The starting design is a 69-residue minibinder that lays a four-stranded sheet against a bacterial GCN5-like N-acetyltransferase. All complexes here are computer models, so every binding outcome is a prediction rather than a measurement.

Target: MTDDICIEWQVCGFEELTPGLLYELLKLRVDVFVVEQACAYPELDGKDQLADTRHLIGRVQDGSLAAYARILAPGVRFSDISFGRVVVAPLYRKKGLGHLLMKQILAAAGQLWPGCHITISAQTYLTAFYRSHGFVPVSDSYPEDGIDHIDMTHNPV

Starting binder: RFRDYEVEVYPLPNGRVAVVVERGGKFVAIYLVDEDGDPVPIFSDVDDVEEVEEVVEEAYEEYLRRVSQ

A model of the two together, with the target as the first chain:
Amino acid sequence: MTDDICIEWQVCGFEELTPGLLYELLKLRVDVFVVEQACAYPELDGKDQLADTRHLIGRVQDGSLAAYARILAPGVRFSDISFGRVVVAPLYRKKGLGHLLMKQILAAAGQLWPGCHITISAQTYLTAFYRSHGFVPVSDSYPEDGIDHIDMTHNPV
Amino acid sequence: RFRDYEVEVYPLPNGRVAVVVERGGKFVAIYLVDEDGDPVPIFSDVDDVEEVEEVVEEAYEEYLRRVSQ
């Protein structure tokens, strides 16, 4: 029997999220970024409910949330498209979903804002991962929330 | 540096480390190792996890020796 996982991907604006789904994605983010990474910071930063913010959600067939990212419109964090909160749920990490999630992020960004560059503030230790998906560094390393970050950019998708 | 893999260890807050693995300049995997010592993959591009996890464990052990001196 193959161990392939079929992921259903969806891209939602804030108003398209049910309270249950919103709670699930926020719990995943807090459990990973605040609790697992032991980093106290305001994880809910006021950007989730902006009209043009998109929540990219990956679920397995039983409905469980397996992967998530938040995509921000040009002008919100950078003049370019941006994204963050890139996470694979702990149960699904050994299944290659980070790669699939990145492909979905790039596809969504190109569909939502054609012709726009993408810029992110990445934790520096993630540089190799993002470089493997076509991002290149465009800043020096700098501290944010106690972890070194670097800005990286991707050409329009 | 370890076998045929290029490995970097990044110290993180609270004694955790990220172990970044490449081969021939191509991304292979990133693991988190916390104070409990069990490596957890964040991102991985390989089906053969055992060899990569051995490399991660060896890199973490070397890191621990360096910081405990």
């Amino acid at each position: 029997m193959t161990d392939d996982i079929c992921i259903e991907w969806q891209v939602c604006g804030f108003e398209e999220l049910t309270p249950g789904l919103l709670y699930e994605l926020l719990k995943l983010r807090v459990d990973v970024f605040v609790v697992e990474q032991a980093c106290a910071y305001p994880e809910l930063d006021g950007k989730d409910q902006l009209a043009d913010t998109r929540h990219l959600i990956g679920r397995v067939q039983d409905g469980s949330l397996a992967a998530y990212a938040r995509i921000l419109a040009p002008g919100v964090r950078f003049s370019d498209i941006s994204f963050g909160r890139v996470v694979v749920a702990p149960l699904y990490r050994k299944k290659g979903l980070g790669h699939l999630l990145m492909k979905q992020i790039l596809a969504a960004a190109g569909q939502l804002w054609p012709g726009c560059h993408i810029t992110i503030s990445a934790q520096t230790y993630l540089t190799a991962f993002y470089r493997s998906h076509g991002f290149v560094p465009v800043s020096d390393s700098y501290p944010e929330d106690g972890i070194d970050h670097i800005d990286m950019t991707h050409n329009p998708v | 540096r370890f076998r045929d893999y290029e490995v970097e260890v990044y110290p993180l807050p609270n004694g955790r480390v990220a172990v970044v693995v490449e081969r021939g300049g191509k991304f292979v995997a990133i693991y988190l190792v916390d104070e409990d010592g069990d490596p957890v993959p964040i991102f991985s591009d390989v089906d053969d996890v055992e060899e990569v996890e051995e490399v991660v464990e060896e890199a973490y052990e070397e890191y621990l020796r360096r910081v405990s001196q």

The binder's Tyr10, Leu12, Ala18, Ile30 and Ile42 gather around target Tyr125, while its Phe27 and Phe43 both meet target Phe129. Binder Asn14 and Arg16 hydrogen-bond to the backbone of target Ala38 and Glu36, and Glu53, on the binder's helix, forms a salt bridge with target Lys94.

Each trial mutates the incumbent, the best design so far, and is judged against it. Mutated residues are always the binder's.

## Trial 1

What happens with Pro41 to Ile and Leu64 to Arg? Pro41 rests on target Lys94, and Leu64 has no steady contact.

Predicted binding is weaker, and the starting design stays. Ile41 keeps Lys94 and adds packing and a backbone hydrogen bond with target Arg93, while binder Arg16 loses target Gln37. These contacts do not readily explain the decline.

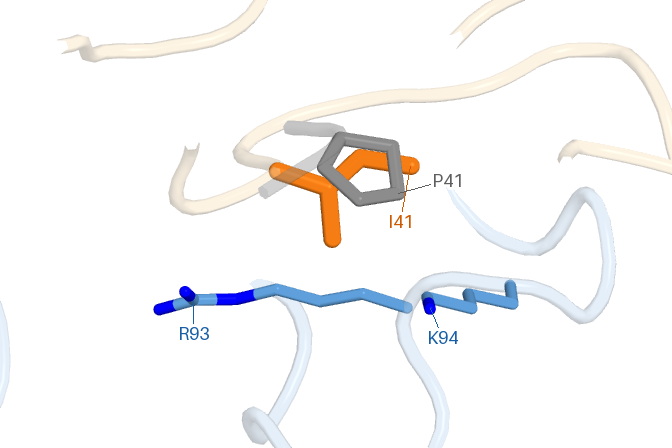
Pro41 to Ile beside target Arg93 and Lys94, with the old side chain gray, the new one orange and target residues blue. The close-ups each come from a single predicted structure, whose polar contacts are dashed; a bond that most other predictions lack is treated as absent in the text.

## Trial 2

How do Tyr10 to Gln and Val40 to Pro fare? Tyr10 lies against target Tyr125, and Val40 grazes target Arg93.

The modelled interface deteriorates, with no reliable placement of the binder. Losing an aromatic ring may be responsible, or proline may disturb its strand.

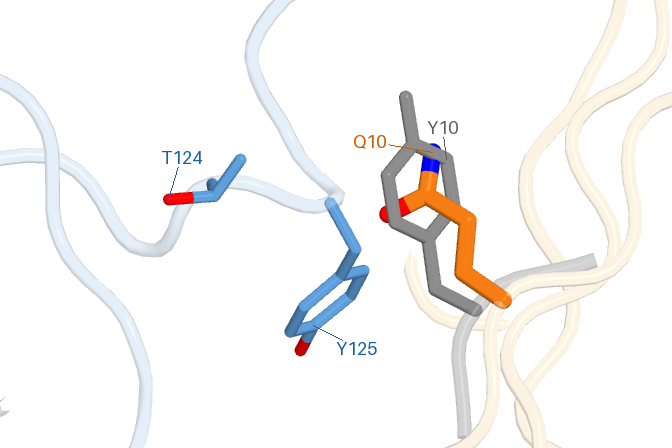
Tyr10 to Gln near target Thr124 and Tyr125.

## Trial 3

What follows from Glu22 to Pro and Glu53 to Gln? Glu22 brushes target Ala128, and Glu53 pairs with target Lys94.

Predicted binding is far weaker, and the binder's position becomes uncertain. Neutral glutamine cannot form a salt bridge, and proline lacks the backbone NH that strands use to pair. Either could contribute.

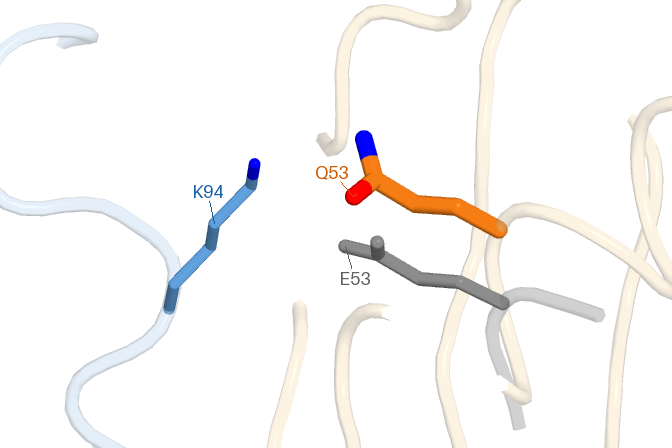
Glu53 to Gln near target Lys94.

## Trial 4

What about Val20 to Met with Ile42 to Asp? Val20 lightly touches target Tyr125 and Ala128, while Ile42 leans on Tyr125.

The design is predicted to bind more weakly and finds no dependable pose. Methionine may crowd the site, or aspartate's charge may sit poorly beside the ring.

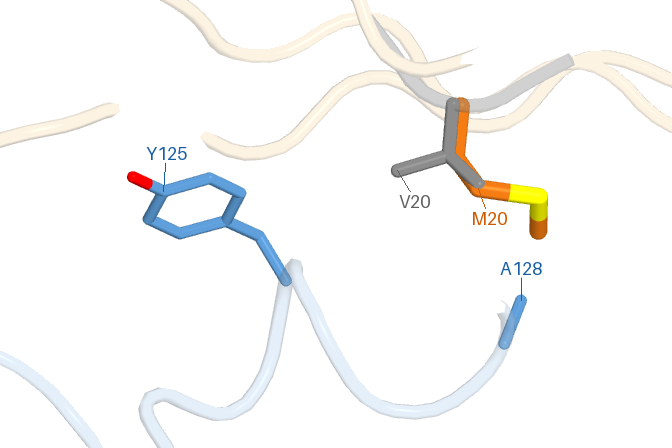
Val20 to Met near target Tyr125 and Ala128.

## Trial 5

What do Pro13 to Gly and Phe43 to Leu do? Pro13 meets target Ile147, and Phe43 spans target Val86, Gly98, Leu126 and Phe129.

The modelled interface deteriorates. Gly13 makes no lasting contact and Leu43 retains only Phe129, although binder Val20 gains packing on target Tyr125 and binder Asp45 hydrogen-bonds to target His99. Leucine probably underfills the ring's pocket.

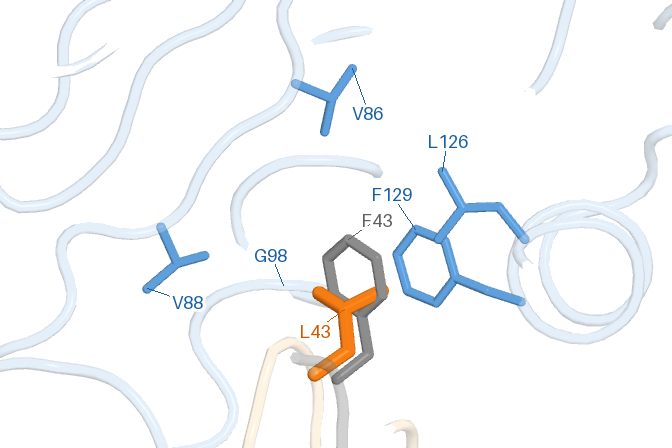
Phe43 to Leu among target Val86, Val88, Gly98, Leu126 and Phe129.

## Trial 6

Do Asn14 to Asp and Ser44 to Met matter? Asn14 hydrogen-bonds to the backbone of target Ala38, and Ser44 skims target Gly96.

Predicted binding is about the same, so neither is kept. Asp14 merely grazes target Gln37, while Met44 settles on target Lys94, perhaps offsetting the lost bond.

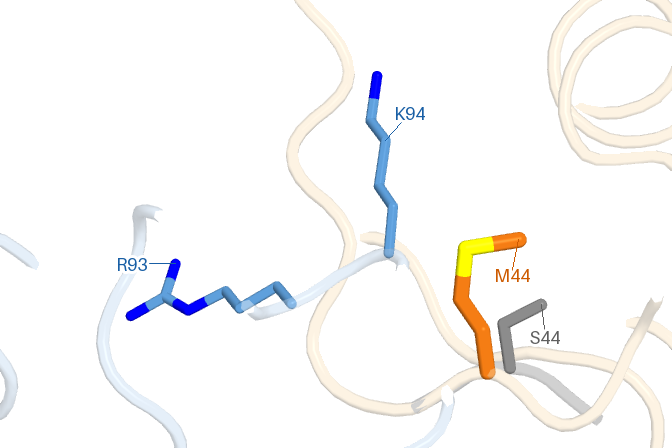
Ser44 to Met near target Arg93 and Lys94.

## Trial 7

Where do Leu12 to Lys and Phe27 to Trp lead? Leu12 touches target Tyr125, and Phe27 covers target Ala128 and Phe129.

Predicted binding is weaker, with no trustworthy pose. Lysine brings charge to a nonpolar contact, and tryptophan may be too bulky.

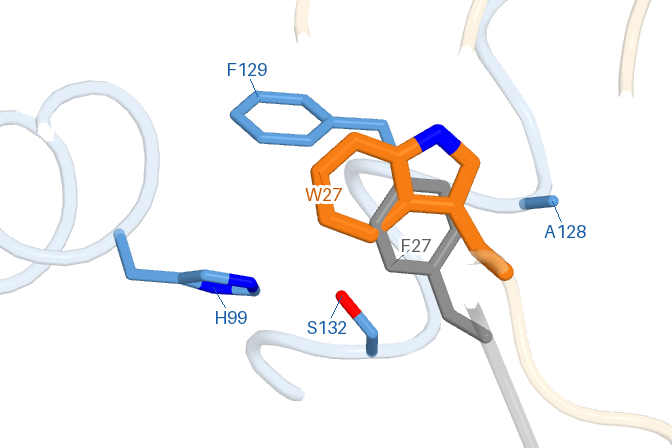
Phe27 to Trp near target His99, Ala128, Phe129 and Ser132.

## Trial 8

What comes of Val20 to Ser and Val40 to Thr? Val20 only grazes target Tyr125 and Ala128, as Val40 does target Arg93.

The design is predicted to bind more tightly and becomes the incumbent. Both new residues remain marginal contacts, but binder Leu32 now reaches target Gln37, Phe43 reaches target Val88, and Asp45 hydrogen-bonds to target His99. The sheet may be settling more closely.

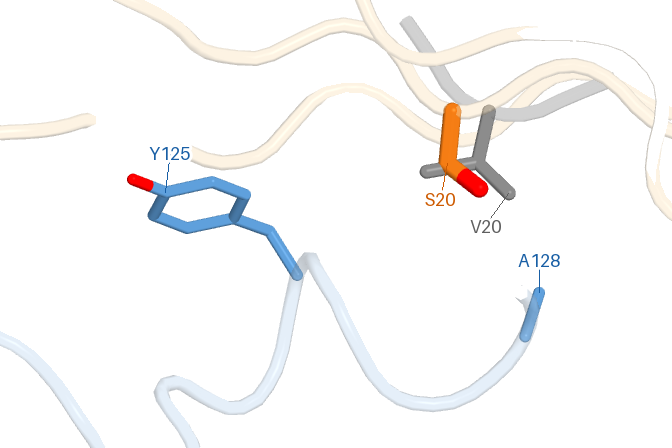
Val20 to Ser near target Tyr125 and Ala128.

## Trial 9

How does the binder take Tyr10 to Arg, Pro13 to Leu and Glu22 to Asn? The old residues rest, respectively, on target Tyr125, on Gly146 and Ile147, and on Ala128.

The modelled interface deteriorates sharply, leaving no convincing placement. Losing the ring at position 10 is again a suspect, though three contacts change together.

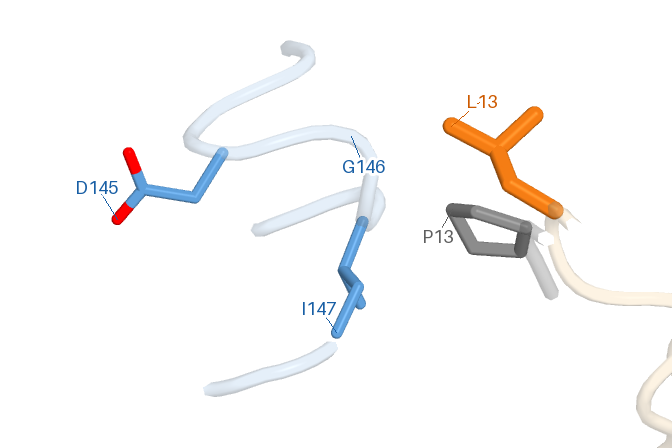
Pro13 to Leu near target Asp145, Gly146 and Ile147.

## Trial 10

What is the effect of Ile30 to Val and Pro41 to Val? Ile30 touches target Tyr125 and Leu126. Pro41 lies on target Lys94 and hydrogen-bonds through its backbone to target Arg93.

Predicted binding is stronger, and both mutations carry forward. The contacts persist, and Val41 adds packing on Arg93. Valine suits strands, but Ile41 made the same contacts in a weaker design, so they alone cannot explain the gain.

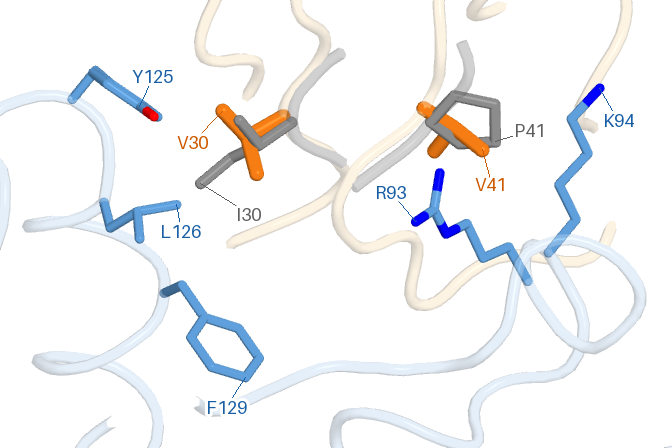
Pro41 to Val and Ile30 to Val with target Arg93, Lys94, Tyr125, Leu126 and Phe129.

## Trial 11

What do Arg1 to Gln, Tyr10 to Phe and Val49 to Phe bring? Arg1 has no steady partner, Tyr10 meets target Thr124 and Tyr125, and Val49 touches target Lys94.

The modelled interface improves greatly, giving a new incumbent. The mutated positions keep their partners, while binder Pro13 loses its packing on target Ile147. Phe10 preserves the ring without a hydroxyl to desolvate, and Phe49 may cover more of the lysine's hydrocarbon stem, but neither is tested alone.

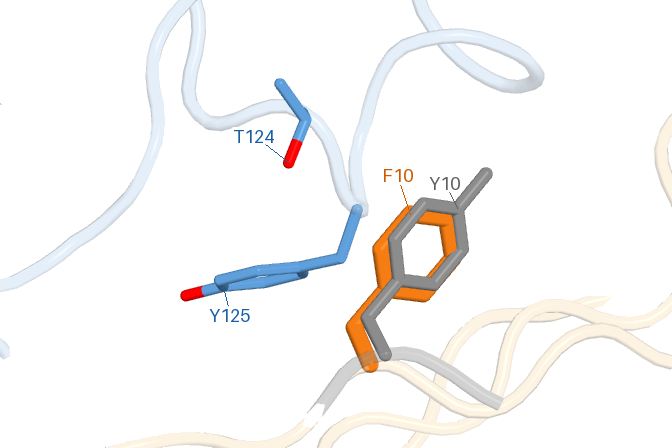
Tyr10 to Phe beside target Thr124 and Tyr125.

## Trial 12

What results from Phe10 to Pro and Glu53 to Tyr? Phe10 sits on target Thr124 and Tyr125, and Glu53 pairs with target Lys94.

This design is predicted to bind much more weakly. Pro10 scarcely reaches Tyr125, Tyr53 has no steady partner, and binder Leu32 loses target Gln37. The missing ring and salt bridge are both plausible causes.

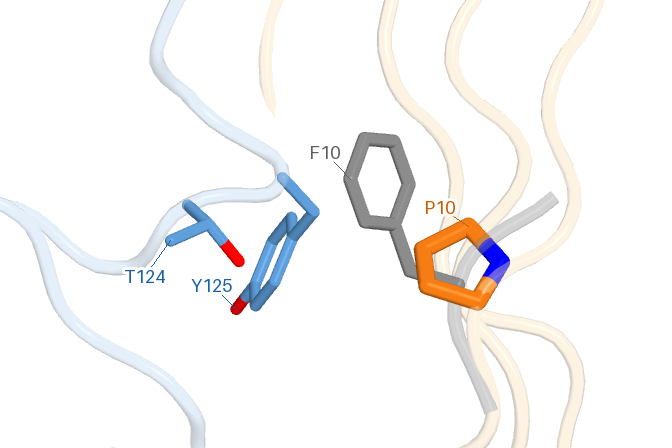
Phe10 to Pro near target Thr124 and Tyr125.

## Trial 13

How do Leu12 to Asn, Glu22 to Ser, Leu32 to Ile and Phe43 to Thr combine? On the target, Leu12 touches Tyr125 and Ile147, Glu22 touches Ala128, and Leu32 meets Glu36 and Gln37. Phe43 contacts target Val88, Gly98, Leu126 and Phe129.

Predicted binding is far weaker. Asn12 and Ser22 hardly reach their partners, Ile32 shifts to Tyr125, and Thr43 holds only Phe129. Smaller polar side chains probably leave gaps along the interface.

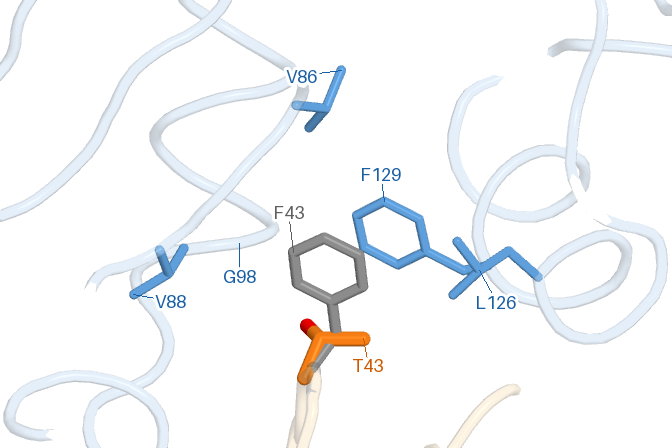
Phe43 to Thr among target Val86, Val88, Gly98, Leu126 and Phe129.

## Trial 14

What happens with Ala18 to Phe and Phe27 to Met? Ala18 lies against target Tyr125, and Phe27 against target Ala128 and Phe129.

The modelled interface deteriorates severely. Phe18 adds target Gln37 and Met27 adds target Leu126, but binder Leu12 loses Tyr125 and Val30 loses Leu126. The large ring at position 18 may push its neighbours off the target.

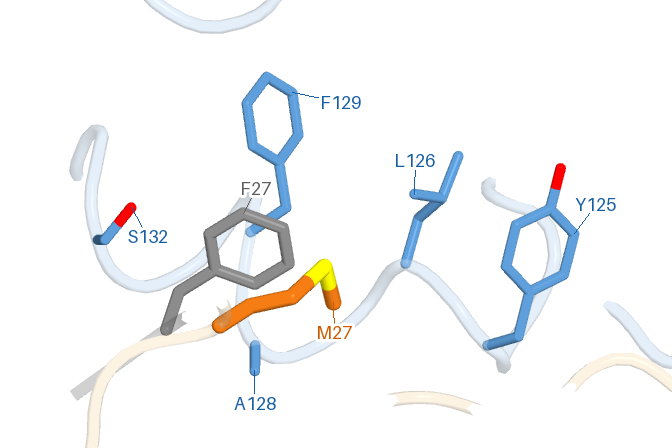
Phe27 to Met near target Tyr125, Leu126, Ala128, Phe129 and Ser132.

## Trial 15

And Leu12 to Asn, Ala18 to Gly and Phe27 to Leu? Leu12 meets target Tyr125 and Ile147, Ala18 also meets Tyr125, and Phe27 covers target Ala128 and Phe129.

Predicted binding is much weaker. Asn12 trades Tyr125 for a hydrogen bond to the backbone of target Asp148, and Gly18 barely reaches the ring. Leu27 keeps its partners, but binder Phe43 loses target Val88 and Leu126. New polar contacts apparently cannot replace the central packing.

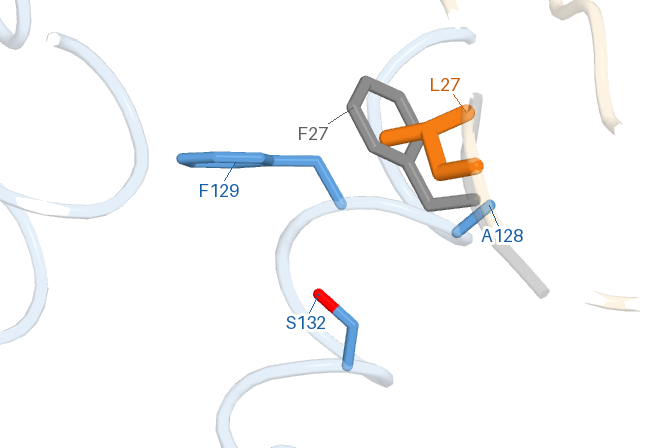
Phe27 to Leu near target Ala128, Phe129 and Ser132.

## Trial 16

What follows from Pro13 to Asp, Arg16 to Tyr, Glu22 to Met and Ser44 to Thr? Arg16 hydrogen-bonds to the backbone of target Gln37 and touches Ala38, while Glu22 rests on target Ala128. Pro13 skims target Gly146 and Ile147, and Ser44 skims target Arg93 and Gly96.

Predicted binding is essentially unchanged, and the incumbent stays. Asp13 meets Gly146, Tyr16 lies on Gln37 and Ala38, Met22 keeps Ala128, and Thr44 remains peripheral. These positions seem tolerant, though gains and losses may cancel.

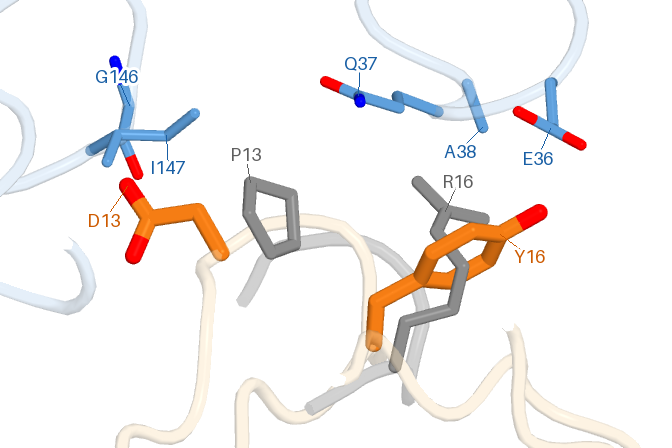
Arg16 to Tyr and Pro13 to Asp with target Glu36, Gln37, Ala38, Gly146 and Ile147.

## Trial 17

How do Asn14 to Arg, Arg16 to Met, Ile42 to Leu and Asp47 to Thr fare? Asn14 brushes target Ala38, which Arg16 touches while hydrogen-bonding to the backbone of target Gln37. Ile42 grazes target Arg93, and Asp47 lies near the like-charged target Asp3.

The design is predicted to bind more tightly and takes over as incumbent. Arg14 rests on Ala38, Met16 covers Gln37 and Ala38, Leu42 makes only light contacts, and Thr47 has no steady partner. Added packing, relief of charge repulsion or both may help.

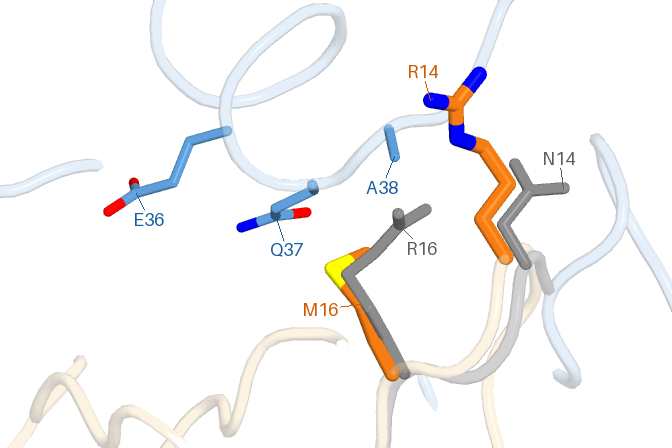
Arg16 to Met and Asn14 to Arg beside target Glu36, Gln37 and Ala38.

## Trial 18

What do Ala18 to Glu and Leu32 to Phe do? Ala18 sits against target Tyr125, and Leu32 against target Glu36 and Gln37.

Predicted binding is far weaker, and the binder docks differently. Glu18 now hydrogen-bonds to the backbone of target Gly96, while Phe32 meets target Ala128, Phe129 and Ser132. The original arrangement probably cannot accommodate the added bulk or charge.

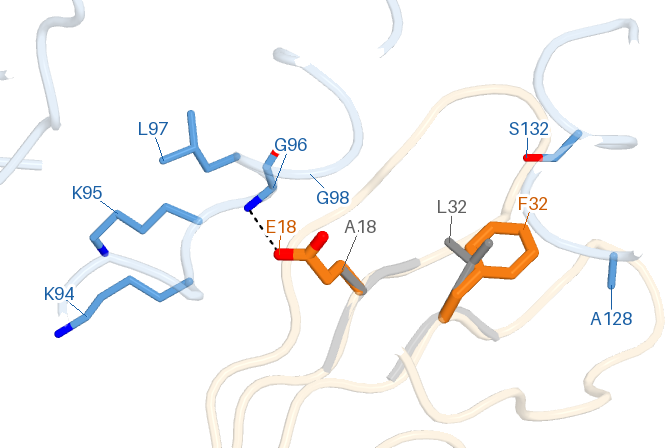
Leu32 to Phe and Ala18 to Glu, with the old binder overlaid on the new pose, near target Lys94 to Gly98, Ala128 and Ser132.

## Trial 19

What about Val17 to Phe and Val46 to Thr? Neither valine touches the target steadily.

The modelled interface is about as good as before, and the incumbent stands. The replacements make no lasting contact either, which likely explains the indifference.

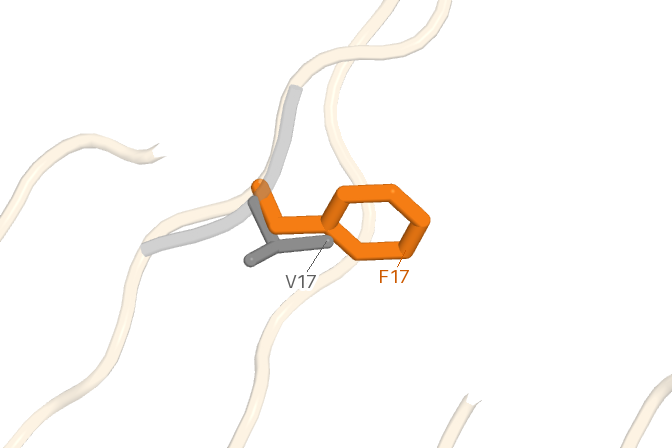
Val17 to Phe, with no target residue close enough to draw.

## The final design

The best design comes from trial 17 and includes the mutations of trials 8, 10 and 11. It is predicted to bind far more tightly than the start, with a confidently modelled interface.

Final binder: QFRDYEVEVFPLPRGMVAVSVERGGKFVAVYLVDEDGDPTVLFSDVTDFEEVEEVVEEAYEEYLRRVSQ

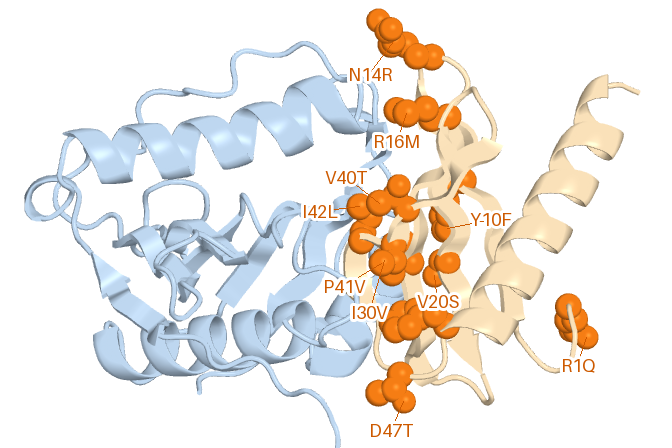
The final complex, with the target pale blue, the binder pale orange and side chains that differ from the start as orange spheres.

Because mutations came in groups, preferences at single positions are inferences. The predictions favor a nonpolar surround for target Tyr125: an aromatic ring at binder position 10, leucine at 12 and a small alanine at 18. They also favor phenylalanines at binder positions 27 and 43, the first covering target Ala128 and Phe129, the second filling the pocket of target Val86, Val88, Gly98, Leu126 and Phe129. Binder Val30 adds cover for Leu126.

At target Lys94, the favored design combines packing from binder Val41 and Phe49 with a salt bridge from Glu53. Binder Arg14, Met16 and Leu32 cover target Glu36 to Ala38, and a long side chain at binder position 22 reaches target Ala128, with glutamate also pairing with target Arg131.

The predictions argue against replacing the rings at 10, 27 and 43 with nonaromatic residues, enlarging 27 to tryptophan, making 12 polar, enlarging or removing the side chain at 18, and giving up the negative charge at 53.